# Substitutions in a nanobody against a META domain-containing protein

The target is a META domain-containing protein from Pseudomonadota.

Target sequence: MRALAGALFALSLAACATSAPPPGNVHLAGTSWLRVDDLDANPHGATMSFTAEGASGETGCNRWFSAVTQNGEALRFGNIGTTRRACLTGMQADTERNLLQALRATRYAHYDQDALVLLDEQQTVIARFNAQ

Starting nanobody, numbered sequentially along the chain: QVQLQESGGGVVGPGGSLRLACAFSGRTSSILVIAWFRQTPGEERDFVAAIWWKSGTTSYGDFVEGRFTITRDNAKNTVNLQMNFLKPEDTADYYCAAFVLEPDGPLPEYWGQGTQVTVSS

Predicted structure:
Amino acid sequence: MRALAGALFALSLAACATSAPPPGNVHLAGTSWLRVDDLDANPHGATMSFTAEGASGETGCNRWFSAVTQNGEALRFGNIGTTRRACLTGMQADTERNLLQALRATRYAHYDQDALVLLDEQQTVIARFNAQ
Amino acid sequence: QVQLQESGGGVVGPGGSLRLACAFSGRTSSILVIAWFRQTPGEERDFVAAIWWKSGTTSYGDFVEGRFTITRDNAKNTVNLQMNFLKPEDTADYYCAAFVLEPDGPLPEYWGQGTQVTVSS
Repeated sequence: MRALAGALFALSLAACATSAPPPGNVHLAGTSWLRVDDLDANPHGATMSFTAEGASGETGCNRWFSAVTQNGEALRFGNIGTTRRACLTGMQADTERNLLQALRATRYAHYDQDALVLLDEQQTVIARFNAQ
Repeated sequence: QVQLQESGGGVVGPGGSLRLACAFSGRTSSILVIAWFRQTPGEERDFVAAIWWKSGTTSYGDFVEGRFTITRDNAKNTVNLQMNFLKPEDTADYYCAAFVLEPDGPLPEYWGQGTQVTVSS
């Protein structure tokens, strides 16, 4: 009686690479988004929804509206209008300031898996949103 | 400058309907969005509906759940809010607002005086 080839367990790397559901070019009109990145891990209701000519949402404090121009992955927000309520907390005010700063700096957008990612002129990621 | 005046508020029973109108005048060629908001005493204002001036594209607050419809009538310089299947929680002051394009800086906002909607049994 002779024992036994040892089972060589090949480590197959099961990287579950989830494909980005939308394609590389971003179709934004009709989509709605919740901001999920912030330097302070801020889930305070900063939101963004797109139409064919603009975007709107909640800053975490106020409602905002902006015209939008898009050409492929190039994306630019126009001047931003907000309602003018005093924010109840400093965290709401911070959420608002951080969102508005990111919108003004945006020059590109693309999907990273399920997320919408905004990028500045240097193509640095400046904001990350999940679909709603 | 844009001037806005709401009308059409009133008292209605649950399940009833009302139609609000927002009449606006002034520099209408630079309007980006006209929107409806509502506010109850002691509460923050809620976004109700918006219409994008150029395309006529609409958006709604989550609580609307298909019950309200925003439309515009270019010939009459009005934006209407049709409210169906009204609930007691829809009781509020309803305001229209215009957000106006400017070359630089934040969009100026103009508000109407509001119109009261009361839904009671």

All structures and binding outcomes here are computed predictions, not measurements.

## Design 1: F99Y, P106F, L107F

Following F99Y, P106F and L107F, this binder is predicted to bind far more weakly. In the starting CDR3, Phe99 lies against target Phe65 and Gly81, Leu107 covers target Asn79 and Gly81, and Pro106 has no stable partner. The variant cannot be placed reliably on the target, and no single substitution can be blamed. The starting nanobody remains the parent sequence.

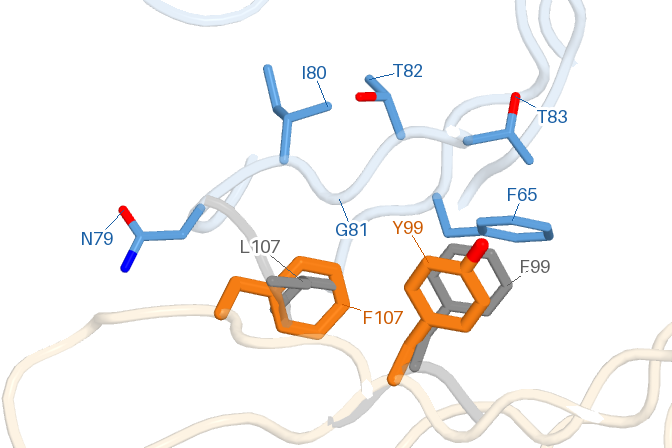
L107F and F99Y near target Phe65 and Asn79 to Thr83, with old side chains gray, new ones orange and target residues blue. Each close-up shows one of several predicted models, with close polar atoms joined by dashes; the text follows the consensus of the predictions, so the two can differ.

## Design 2: W52L

Within the binder, the W52L change sharply decreases predicted affinity. This CDR2 tryptophan spreads across target Thr51, Glu53, Gly54, Ala55, Phe65 and Ser66. Leucine gives no dependable binding mode, probably because it cannot cover the surface that the broad indole ring does.

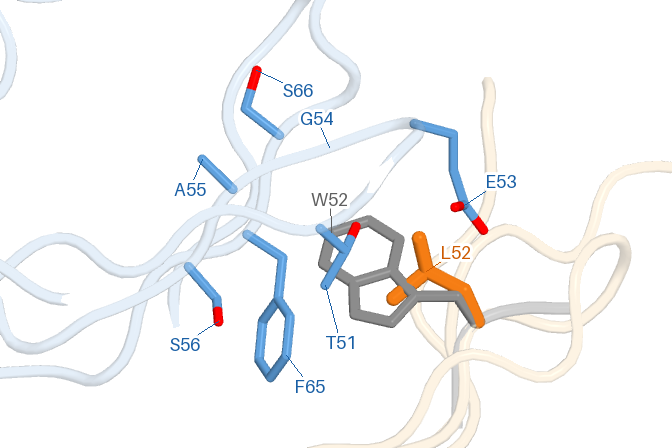
W52L laid onto the parent pose, with target Thr51, Glu53 to Ser56, Phe65 and Ser66.

## Design 3: A50M

In summary, A50M is a neutral change in predicted binding. Methionine at this CDR2 position meets target Phe65, just as alanine does. Elsewhere, binder Phe37, Glu109 and Trp111 lose their packing against target Arg63, Arg84 and Thr83, respectively. The longer side chain finds no new partner, and alanine stays.

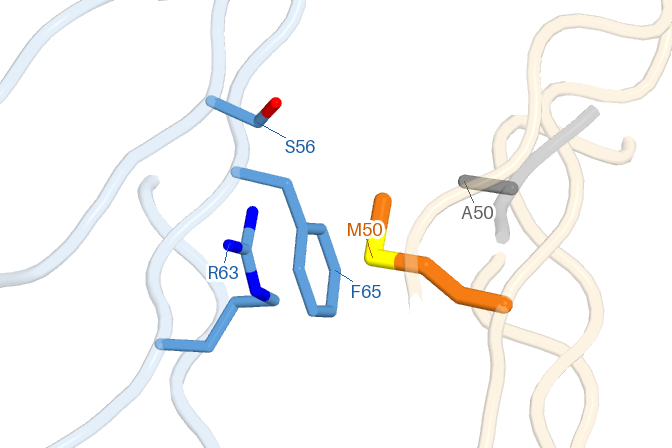
A50M beside target Ser56, Arg63 and Phe65.

## Design 4: E109W

For the E109W variant, the modelled interface binds worse. Glu109 in CDR3 rests against target Thr83 and Arg84 and forms a salt bridge with the arginine. Tryptophan removes the charge and adds bulk, either of which could hurt, but the complex is too uncertain to show its contacts.

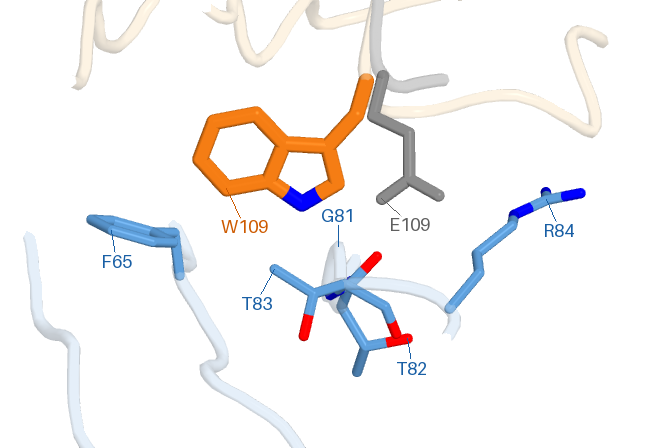
E109W with target Phe65 and Gly81 to Arg84.

## Design 5: L32T

With L32T applied, binding is predicted to be enhanced. Leu32 in CDR1 touches target Ser66 and Ala67, whereas the smaller, more polar threonine makes no lasting contact. Binder Leu101 now reaches target Phe65 and Ser66, and binder Asp46 forms a salt bridge with target Arg85, although binder Phe37, Trp52 and Trp111 give up some packing. The benefit therefore seems indirect. This design becomes the parent sequence.

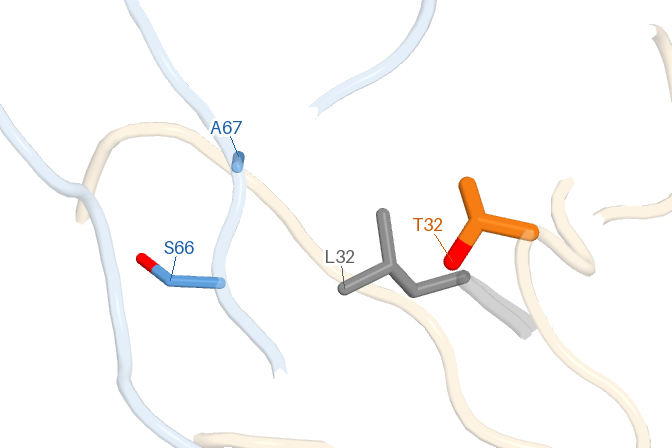
L32T beside target Ser66 and Ala67.

## Design 6: L101A

Following L101A, the binder is expected to bind much more weakly. In the new parent sequence, Leu101 of CDR3 lies over target Phe65, Ser66 and Ala67. Cutting it back to a methyl group leaves no convincing complex, which suggests that its hydrophobic reach matters.

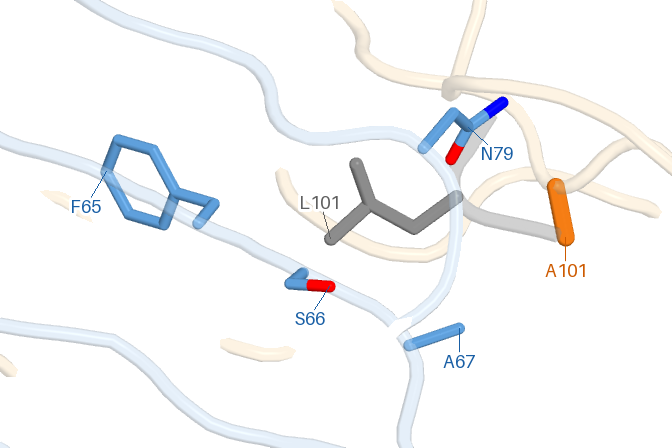
L101A laid onto the parent pose, with target Phe65, Ser66, Ala67 and Asn79.

## Design 7: T57S, F99Y, P106F

Within the binder, T57S, F99Y and P106F together greatly decrease computed affinity. In the parent sequence, Thr57 of CDR2 contacts target Thr51, Pro106 has a backbone hydrogen bond to target Asn79, and Phe99 has no consistent partner. The variant has no trustworthy placement, so the contacts cannot tell us which substitution is responsible.

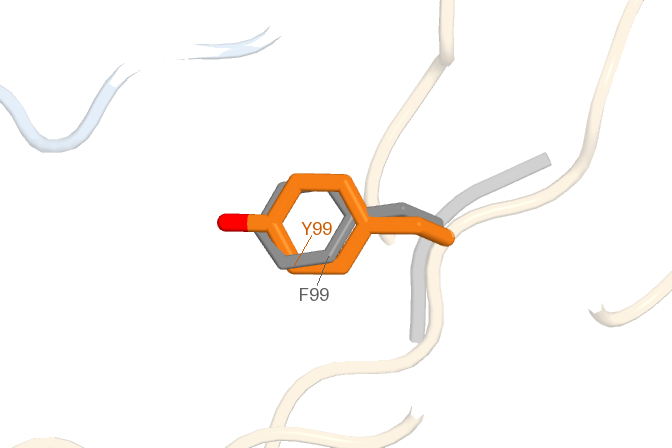
F99Y laid onto the parent pose, with no target residue close enough to draw.

## Design 8: T57S, P106F, L107F

Taken together, T57S, P106F and L107F are a large predicted improvement. Binder Ser57 keeps the contact with target Thr51, while Phe106 loses the backbone bond to target Asn79 and finds no replacement. Binder Phe107 covers target Asn79 and Gly81, as leucine does, and adds Ile80, so a flat ring may suit this loop.

The binder also shifts on the target. Its salt bridge to target Arg85 passes from Asp46 to Glu44, its Phe37 and Trp52 pick up target Arg63 and Ser66, and its Leu101 leaves target Phe65 and Ser66. The credit cannot be divided, and all three substitutions enter the parent sequence.

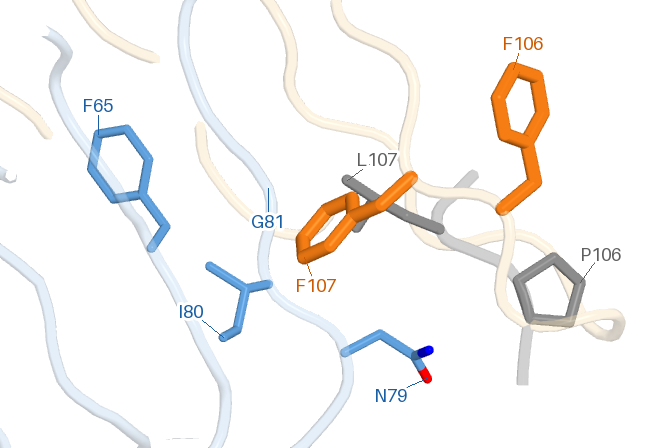
L107F and P106F with target Phe65, Asn79, Ile80 and Gly81.

## Design 9: F99Y

For the F99Y variant, the interface is predicted to bind far worse. Binder Phe99 now sits against target Phe65 and Thr83, and adding just a hydroxyl leaves the binding mode unresolved. A polar group may be hard to accommodate here while the surrounding residues stay as they are.

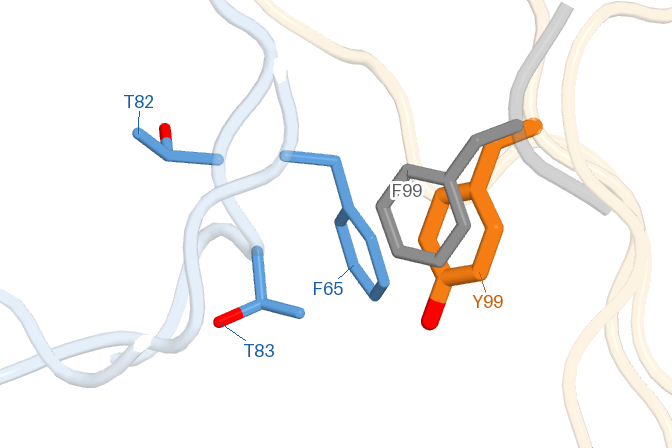
F99Y among target Phe65, Thr82 and Thr83.

## Design 10: E109L

With E109L applied, modelled binding is reduced. Leucine leans on target Thr83 but gives up both the packing and the salt bridge with target Arg84, while binder Phe99 trades target Thr83 for Gly81. A nonpolar contact apparently does not repay the lost charge pair.

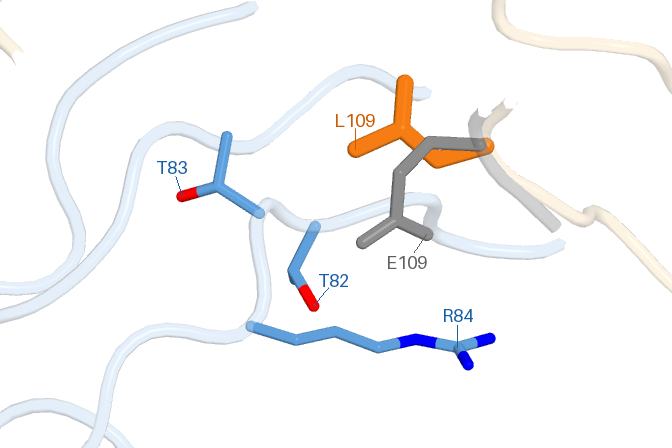
E109L beside target Thr82, Thr83 and Arg84.

## Design 11: S55G, F99Y, E109L

Following S55G, F99Y and E109L, the binder is predicted to bind about as strongly as before. In CDR2, Gly55 loses serine's side-chain hydrogen bond and packing with target Glu53 but keeps the backbone bond, and binder Gly56 and Ser57 add their own. Binder Tyr99 hydrogen-bonds to the backbone of target Arg63 and lies against Phe65, Gly81 and Thr82. Binder Leu109 again exchanges target Arg84 for Thr83.

Two substitutions that hurt separately are thus tolerated in this combination, perhaps because the tyrosine finds a polar partner and CDR2 compensates. With no net gain, the parent sequence stays.

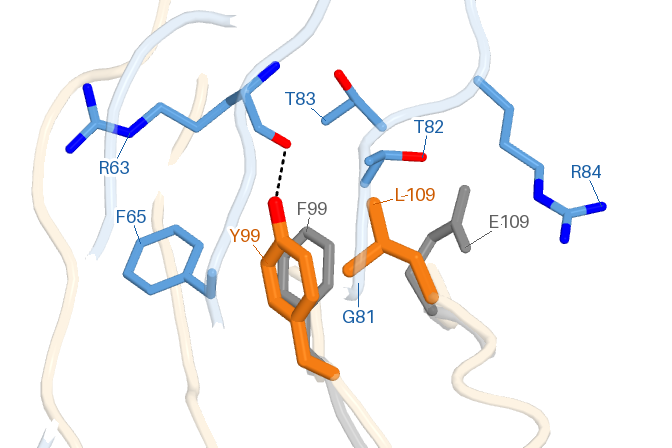
F99Y and E109L with target Arg63, Phe65 and Gly81 to Arg84.

## Design 12: F107H

Within the binder, the F107H change greatly decreases predicted affinity. Histidine still touches target Asn79 and Ile80, and even hydrogen-bonds to the Ile80 backbone, but no longer covers Gly81. Binder Leu101 moves from target Asn79 to Phe65 and Ser66, and binder Trp52 loses target Glu53. The target loop appears to prefer a larger nonpolar ring to an extra hydrogen bond.

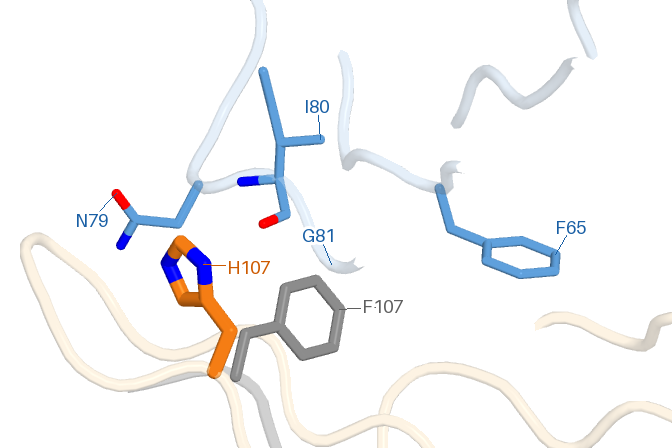
F107H with target Phe65, Asn79, Ile80 and Gly81.

## Design 13: G105Y

In short, G105Y is a major setback for computed binding. Gly105 in CDR3 makes a backbone hydrogen bond to target Asn79, whereas tyrosine holds no stable contact. Binder Leu101 also loses Asn79, and binder Phe107 comes away from target Ile80 and Gly81. Glycine probably permits a loop shape that positions these neighbors.

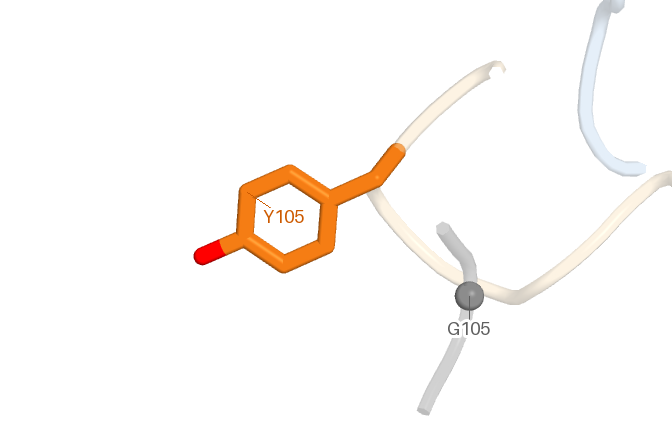
G105Y with the parent binder laid onto the new pose and no target residue close enough to draw.

## Design 14: E109R

For the E109R variant, the modelled interface binds far worse. The salt bridge to target Arg84 disappears and the new arginine finds no regular partner, as repulsion between like charges would suggest. The binder shifts, bringing its Phe106 onto target Phe65 and Asn79, while its Phe37 leaves target Arg63 and its Trp52 leaves target Glu53 and Gly54.

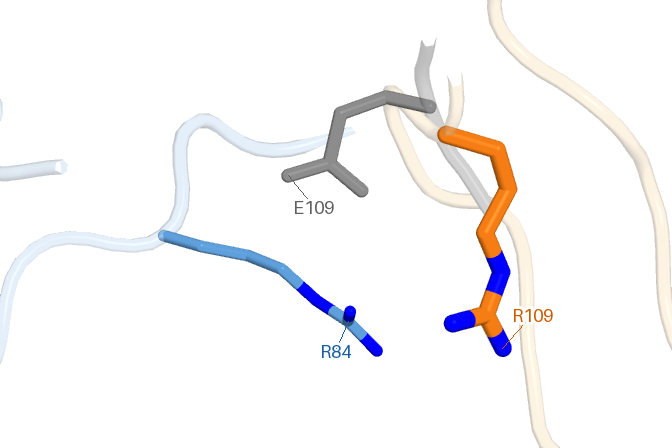
E109R near target Arg84, with the parent binder laid onto the new pose.

## Design 15: W53L, F99Y, E109L

With W53L, F99Y and E109L applied, expected binding is greatly reduced. Trp53 in CDR2 has no persistent target contact, whereas binder Phe99 meets target Phe65 and Thr83 and binder Glu109 pairs with target Arg84. No reliable complex emerges. This design differs from design 11 both in carrying W53L and in lacking S55G, so the loss cannot be pinned on W53L.

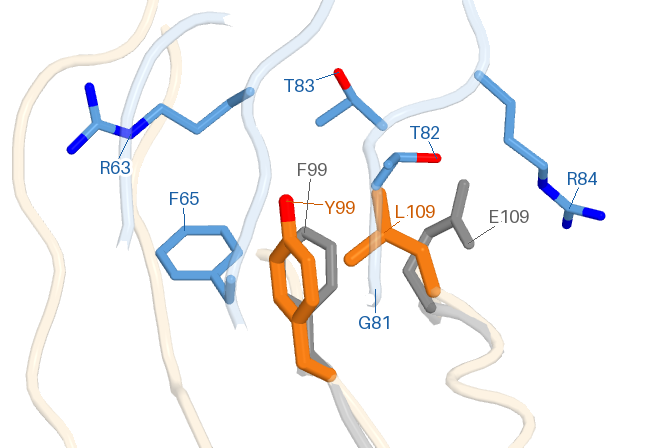
F99Y and E109L laid onto the parent pose, with target Arg63, Phe65 and Gly81 to Arg84.

## Design 16: S55G

Following S55G alone, the binder is predicted to bind more strongly. Position 55 gives up its side-chain contacts with target Glu53 and keeps its backbone hydrogen bond. Binder Gly56 and Ser57 gain backbone bonds to that glutamate, and the Ser57 side chain bonds to it too. The flexibility of glycine plausibly lets the CDR2 turn close around the carboxylate. The substitution is kept.

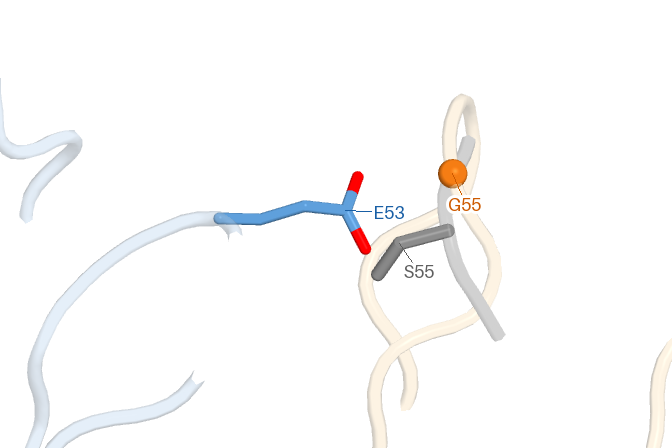
S55G beside target Glu53.

## The final design and what the target wants

The best binder overall is design 16, which carries L32T, S55G, T57S, P106F and L107F. Its interface is confidently modelled, and it is predicted to bind far better than the starting nanobody.

Final sequence: QVQLQESGGGVVGPGGSLRLACAFSGRTSSITVIAWFRQTPGEERDFVAAIWWKGGSTSYGDFVEGRFTITRDNAKNTVNLQMNFLKPEDTADYYCAAFVLEPDGFFPEYWGQGTQVTVSS

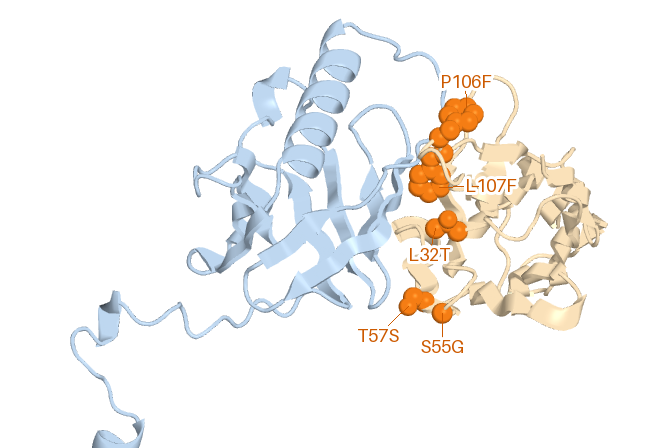
The whole final complex, with the target pale blue, the binder pale orange and side chains that differ from the start as orange spheres.

The predictions favor three aromatic anchors on the binder: Trp52 across target Glu53, Gly54, Ser66 and Ala67; Phe99 against target Phe65, Thr82 and Thr83; and Phe107 along target Asn79 to Gly81. Binder Val33 and Ala50 add small nonpolar contacts with target Phe65, and methionine at 50 offers no gain. Binder Leu101 supplies a longer aliphatic side chain, finally resting on target Asn79. From the framework, Phe37, Phe47 and Trp111 between them cover target Arg63 and Thr83.

Around this core, the predictions favor acidic residues facing the target's loop arginines, with Glu109 pairing with target Arg84 and framework Glu44, itself never substituted, with target Arg85. They also favor small residues in the binder's loops: glycine at 55 in a turn that hydrogen-bonds to target Glu53, glycine at 105, and threonine over leucine at 32.

They disfavor shrinking binder Trp52 or Leu101, a polar ring at 107, bulk at 105, and removing or especially reversing the charge at 109. Tyrosine at 99 is tolerated in only one combination, so phenylalanine is the safer choice.